Redesigning a nanobody against a Phaseolus S-protein homolog

The target was an S-protein homolog from Phaseolus, or possibly one domain of it: MCSLGRRVVIQWVFMAVLLSLAENGISVDLQVEVTNALSGNVDLTVYCNNIEPTKHVLRYGDSYQWDYSGNVSATETPFLCYFQWGDLEPHYYDLVVPLWDFECKVHCQYFIREGGPCKYYSTNLICFPWN

The starting nanobody binder, numbered sequentially along its chain: QVQLQESGGGLVQAGGSLRLSCAASGTNFSIELMGWYRQAPGKEREFVATIDSDGDTKYADSVKGRFTISRDNAKNTVYLQMNSLKPEDTAVYYCAVLVLEYGPRSSLNLYWGQGTQVTVSS

The predicted pose of the binder on its target:
Amino acid sequence: MCSLGRRVVIQWVFMAVLLSLAENGISVDLQVEVTNALSGNVDLTVYCNNIEPTKHVLRYGDSYQWDYSGNVSATETPFLCYFQWGDLEPHYYDLVVPLWDFECKVHCQYFIREGGPCKYYSTNLICFPWN
Amino acid sequence: QVQLQESGGGLVQAGGSLRLSCAASGTNFSIELMGWYRQAPGKEREFVATIDSDGDTKYADSVKGRFTISRDNAKNTVYLQMNSLKPEDTAVYYCAVLVLEYGPRSSLNLYWGQGTQVTVSS
Repeated sequence: MCSLGRRVVIQWVFMAVLLSLAENGISVDLQVEVTNALSGNVDLTVYCNNIEPTKHVLRYGDSYQWDYSGNVSATETPFLCYFQWGDLEPHYYDLVVPLWDFECKVHCQYFIREGGPCKYYSTNLICFPWN
Repeated sequence: QVQLQESGGGLVQAGGSLRLSCAASGTNFSIELMGWYRQAPGKEREFVATIDSDGDTKYADSVKGRFTISRDNAKNTVYLQMNSLKPEDTAVYYCAVLVLEYGPRSSLNLYWGQGTQVTVSS
């Protein structure tokens, strides 16, 4: 009975530290890259705030890369993006999210597939649903 | 904030024409993409036509040659001229506009109109 309260307190302290790091953000200096990994030899149109120009059209297998230096937090992600191809509605995803993108140390690459953006973690490709 | 105003729907006989309009209003914004989507009862929303900031147009195969999308940049308005209408064109037509909103932090948002009924009778 007595040890349960100490475990709960330790868990609360870890949660509070993690929450503080997510809310305060981290400073990053990295390259962001988006790659058209759609099937069927289809062009991908990318629209993001905070890139120039806002619109980029990527042929199959092509990429667009840009630099970012600044803060990233769970509440203020630097890039709000829409992805559009074929005859579908634009799909929304936030790029460079600190809890999911902490593996982006120097080069942060997203492979855009129909189901959502994907990233390599070591040799494993992990895909995320659209927002 | 950006607001959309749609107009131009209604009831028409097969072979007739309608012109839909969608005007975007607000302050301190630019438009990246404008278009029309439609939804018939019991079906998923489908693409009709888009026009981008460069004036490049795209059409669904089912409407090519019959529908024409255009934009008036001075009025931030997109038009859909619908000719040779068929009963299968009956749907609610939604304007969609992808907008870059300027401010201390810029924002990119997809806005949808309220929908406009188009009914084509035989």

Every structure and outcome here reflects a computational prediction of the interface, not a laboratory measurement.

1. Carrying alanine in place of Leu33 in the binder's CDR1, the modelled complex appeared far less stable than the running best, which was the starting design. Leucine had only grazed target Tyr47 and Pro90, yet the mutant could not be placed reliably on the target. Such light contacts did not explain so large a loss. Leucine stayed.

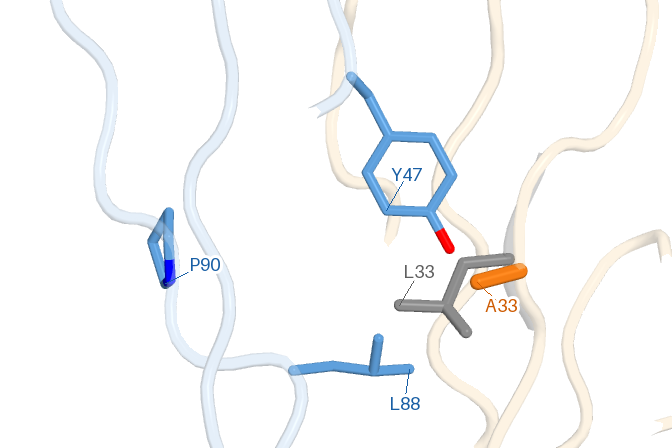
Alanine (orange) in place of binder Leu33 (gray), with target Tyr47, Leu88 and Pro90 in blue. Throughout, dashed lines are the polar contacts of just the one model drawn; the text goes by what most predictions agree on, which may be fewer bonds.

2. With tyrosine in place of Leu110 in CDR3, the binder was expected to bind more tightly. Tyrosine preserved leucine's backbone hydrogen bond and packing with target Tyr82, and also reached target Pro90. Aromatic rings sit well against proline, which probably accounted for the gain. This mutant became the running best.

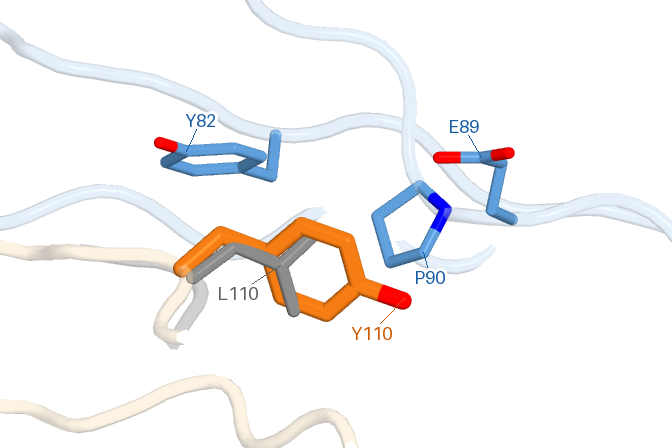
Tyrosine in place of binder Leu110, with target Tyr82, Glu89 and Pro90.

3. With lysine in place of Tyr110 in the binder, the target was predicted to be engaged far worse than by the running best. Lysine lost the hydrogen bond to target Tyr82 and the packing on Tyr82 and Pro90, suggesting that a flexible, charged chain suited these rings poorly. Binder Arg45 and Trp112 also let go of target Glu89, although binder Phe47 and Thr50 found new partners. Tyrosine was kept.

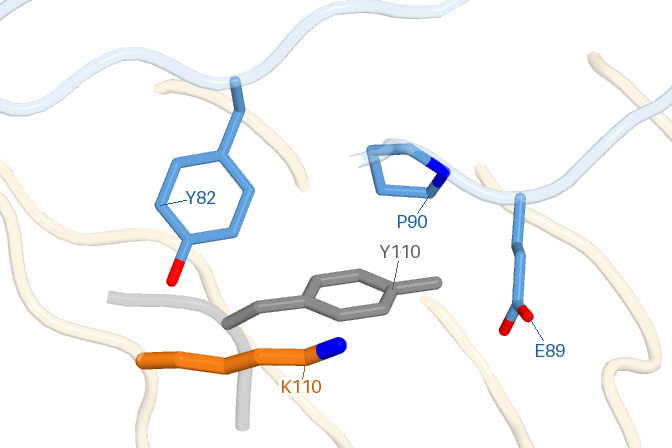
Lysine in place of binder Tyr110, with target Tyr82, Glu89 and Pro90.

4. Here tyrosine in place of Leu100 and asparagine in place of Arg105, both in CDR3, lowered predicted binding. Tyrosine lay against target Asn49 and Thr54 just as leucine had. The shorter, neutral asparagine, however, gave up arginine's salt bridge to target Glu76 and its hydrogen bond to the backbone of target Thr77. That seemed the likelier cause, though neither replacement was tested alone. Both were dropped.

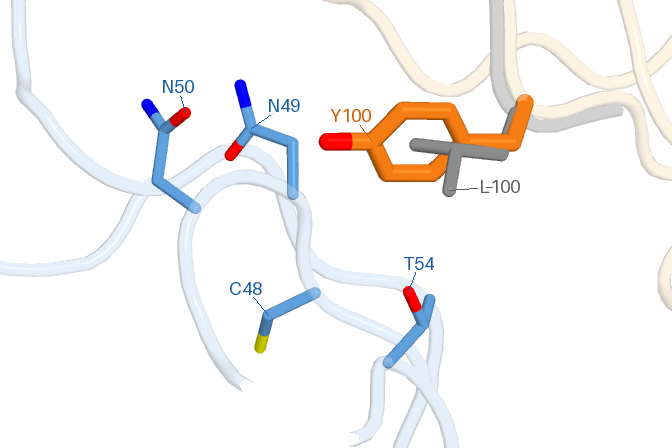
Tyrosine in place of binder Leu100, with target Cys48, Asn49, Asn50 and Thr54.

5. Consider tyrosine in place of Asp54 in CDR2. Relative to the running best, the computed affinity was sharply lowered. Aspartate had formed a salt bridge with target Lys55, whereas tyrosine merely brushed target Pro53. Losing the charge pair apparently outweighed new packing between binder Leu33 and target Tyr47, and aspartate was retained.

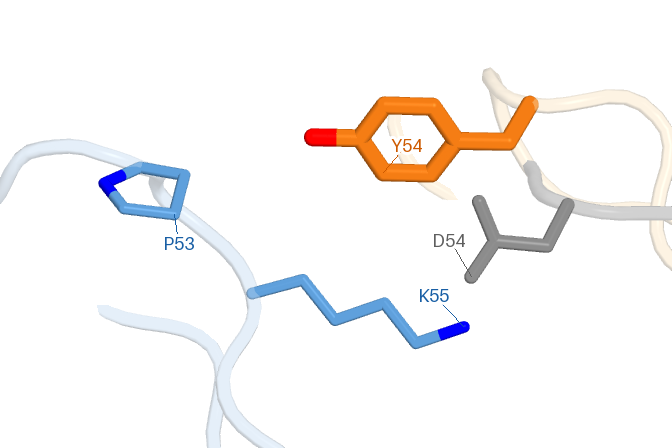
Tyrosine in place of binder Asp54, with target Pro53 and Lys55.

6. The mutant with asparagine in place of Tyr59 in CDR2 and isoleucine in place of Leu98 in CDR3 roughly paralleled the running best in predicted binding. Binder position 59 went from a glancing contact with target Asp87 to a backbone hydrogen bond. Isoleucine stayed on target Tyr82 but exchanged target Tyr47 for Pro90. In the binder's framework, Tyr37 and Phe47 gained contacts with target Glu89 while Arg45 and Trp112 lost theirs. These trades may have cancelled out, and neither replacement was carried forward.

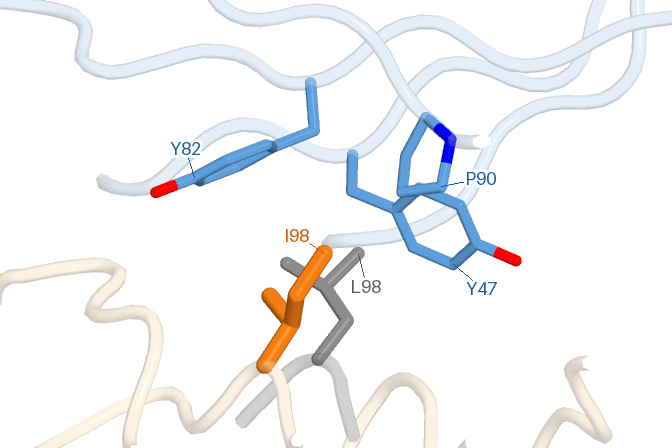
Isoleucine in place of binder Leu98, with target Tyr47, Tyr82 and Pro90.

7. Carrying tryptophan in place of Leu108 in CDR3, the modelled complex appeared much less stable than the running best. Leucine had nestled among target Tyr47, Cys48 and Tyr82, while the mutant yielded no dependable binding geometry. The indole ring was plausibly too large for that space, and leucine remained.

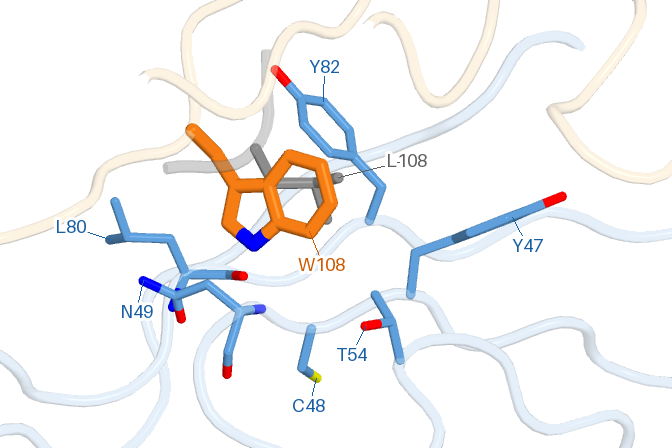
Tryptophan in place of binder Leu108, with target residues including Tyr47, Cys48 and Tyr82.

8. With phenylalanine in place of both Glu32 in CDR1 and Ser106 in CDR3, the binder was expected to bind far less tightly. Glutamate had rested on target Tyr47 and Thr54, and serine had made a backbone hydrogen bond to target Asn49. The mutant's position on the target was uncertain. Either bulky ring might have disturbed a site suited to a polar residue, but their effects could not be separated. Neither was kept.

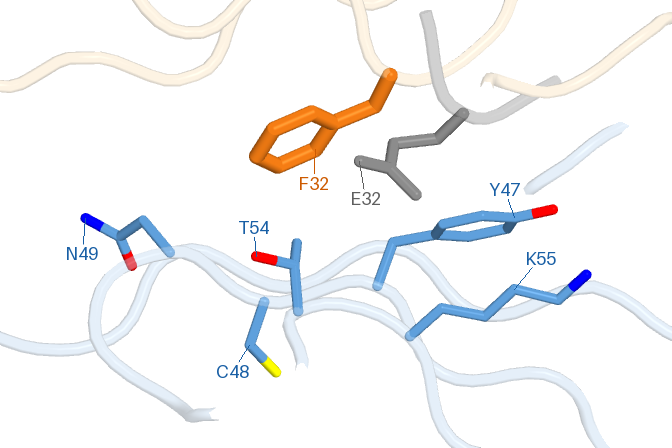
Phenylalanine in place of binder Glu32, with target residues including Tyr47, Thr54 and Lys55.

9. With tryptophan in place of Tyr110 in the binder, the target was predicted to be engaged about as well as by the running best. Tryptophan lacked the backbone hydrogen bond but still covered target Tyr82 and Pro90, supporting the idea that aromatic packing mattered here. Binder Arg45 and Trp112 again released target Glu89, which gained a hydrogen bond from binder Tyr37, so these framework contacts seemed exchangeable. The running best kept its tyrosine.

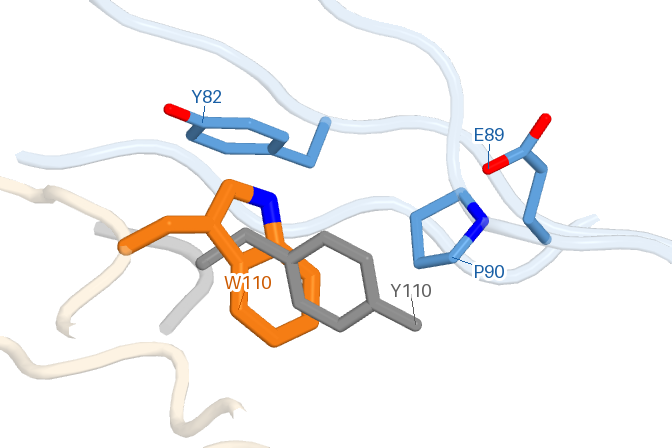
Tryptophan in place of binder Tyr110, with target Tyr82, Glu89 and Pro90.

10. Here aspartate in place of Glu32 in CDR1 and arginine in place of Lys58 in CDR2 greatly lowered predicted binding. Aspartate held on to target Tyr47 but no longer reached Thr54. Arginine kept lysine's hydrogen bond to the backbone of target Gly86 and added contacts with target Thr45, Gln84, Trp85 and Asp87. Amid other shifts, binder Leu100 left target Asn49 and binder Arg105 lost its hydrogen bond to target Thr77. The new contacts may have come at the expense of CDR3's fit, but neither replacement could be blamed alone. Both were discarded.

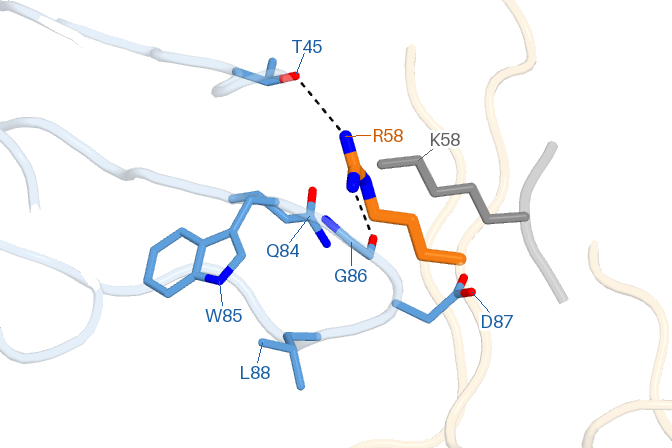
Arginine in place of binder Lys58, with target residues including Thr45, Gln84, Trp85, Gly86 and Asp87.

11. Consider glycine in place of both Ser107 and Asn109 in CDR3. Relative to the running best, the modelled affinity was lowered. Serine had only skimmed target Asn49 and Leu80, and asparagine target Tyr82. The glycines still lay near Asn49 and Tyr82, so the contacts explained little. Glycine may have loosened the loop, making its bound shape costlier to adopt. The running best was unchanged.

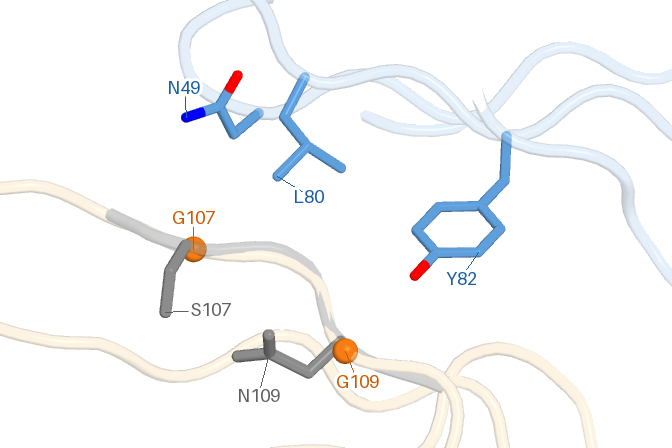
Glycine in place of binder Ser107 and Asn109, with target Asn49, Leu80 and Tyr82.

12. The mutant with glycine in place of Ser106 in CDR3 underperformed the running best in predicted binding. The backbone hydrogen bond to target Asn49 survived, so no lost contact accounted for the decline. Extra loop flexibility was again a possible cause, and serine stayed.

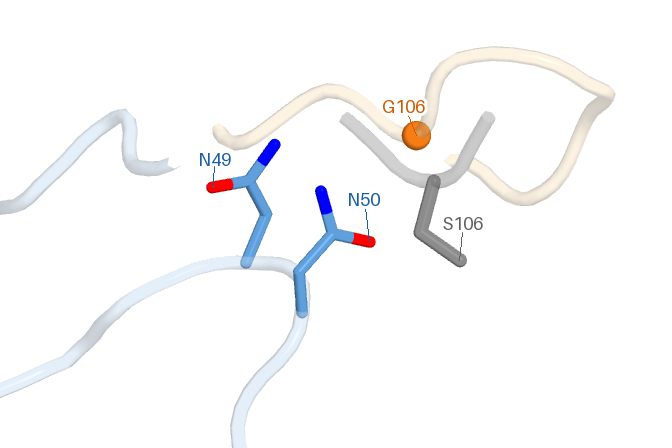
Glycine in place of binder Ser106, with target Asn49 and Asn50.

13. Carrying asparagine in place of Leu108 in the binder, the computed complex appeared far less stable than the running best. Where leucine had fitted against target Tyr47, Cys48 and Tyr82, no trustworthy arrangement emerged. Asparagine is close to leucine in size but polar. Taken with the tryptophan mutant at this position, this suggested that the site needed both hydrophobicity and a matching shape. Leucine was retained.

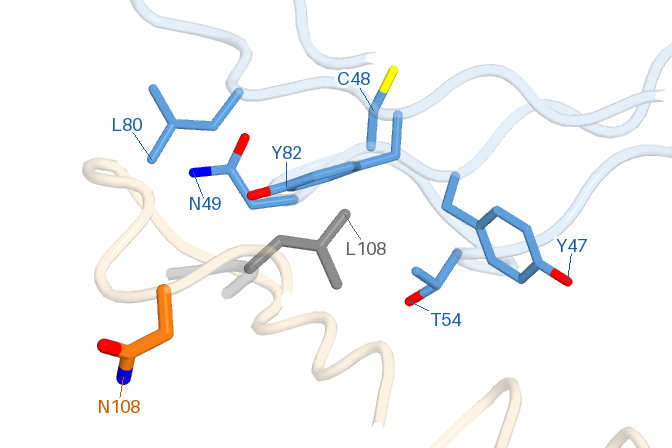
Asparagine in place of binder Leu108, overlaid on the earlier design's pose, with target residues including Tyr47, Cys48 and Tyr82.

14. With glutamine in place of Leu33 in CDR1 and leucine in place of Ser107 in CDR3, the binder was expected to bind far more tightly. Position 33 traded packing on target Pro90 for hydrogen bonds to target Tyr47 and Gln84, while position 107 turned a faint touch on target Leu80 into hydrophobic packing. In CDR2, Asp52 gained a hydrogen bond to target Tyr47, Asp54 settled against target Lys55, and Asp56 formed a salt bridge with that lysine. Each replacement seemed to match its neighbors' chemistry, though their shares of the gain were unknown. This mutant became the running best.

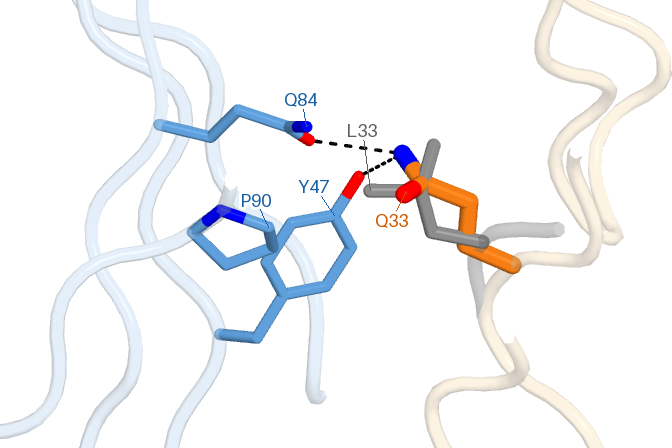
Glutamine in place of binder Leu33, with target Tyr47, Gln84 and Pro90.

15. With leucine in place of Glu32 and phenylalanine in place of Leu108 in the binder, the target was predicted to be engaged much worse than by the running best. The original residues had both leaned on target Tyr47, with glutamate also meeting target Thr54 and leucine target Cys48 and Tyr82. The mutant could not be positioned with any certainty. Crowding at position 108 would fit the tryptophan result, but losing the glutamate could also have contributed. Neither replacement was adopted.

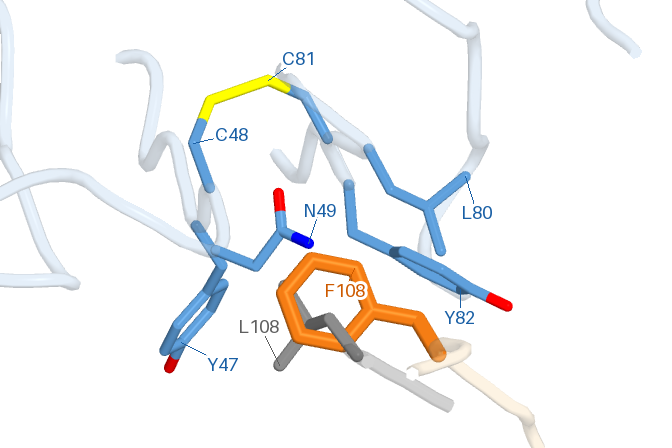
Phenylalanine in place of binder Leu108, with target residues including Tyr47, Cys48, Leu80 and Tyr82.

The best design overall was mutant 14, which carried Gln33, Leu107 and Tyr110 and was predicted to bind far better than the start, with a confidently modelled interface: QVQLQESGGGLVQAGGSLRLSCAASGTNFSIEQMGWYRQAPGKEREFVATIDSDGDTKYADSVKGRFTISRDNAKNTVYLQMNSLKPEDTAVYYCAVLVLEYGPRSLLNYYWGQGTQVTVSS

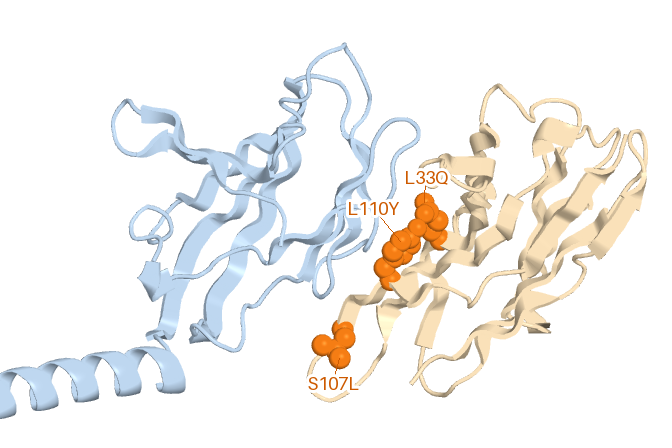
The whole final complex, with the target pale blue, the binder pale orange, and binder Gln33, Leu107 and Tyr110 as orange spheres.

The predictions favored a binder that covered target Tyr47 and Tyr82 with hydrophobic CDR3 side chains: leucine at 108, supported by an aliphatic residue at 98, and an aromatic ring at 110 that also reached target Pro90. Around this core, they favored the combination of a hydrogen-bonding glutamine at 33, facing target Tyr47 and Gln84, and a leucine at 107, facing target Leu80. Target Lys55 called for acidic CDR2 residues, with the clearest evidence for Asp54. Binder Arg105, beside target Glu76 and Thr77, and binder Glu32, against target Tyr47 and Thr54, looked worth keeping, although each was only changed alongside another residue. The framework contacts around target Glu89 seemed more adaptable.

The predictions disfavored tryptophan or asparagine at binder position 108, lysine at 110, alanine at 33, tyrosine at 54, and glycine at 106 or at 107 and 109 together. Added contacts alone did not guarantee better predicted binding when established ones were lost elsewhere.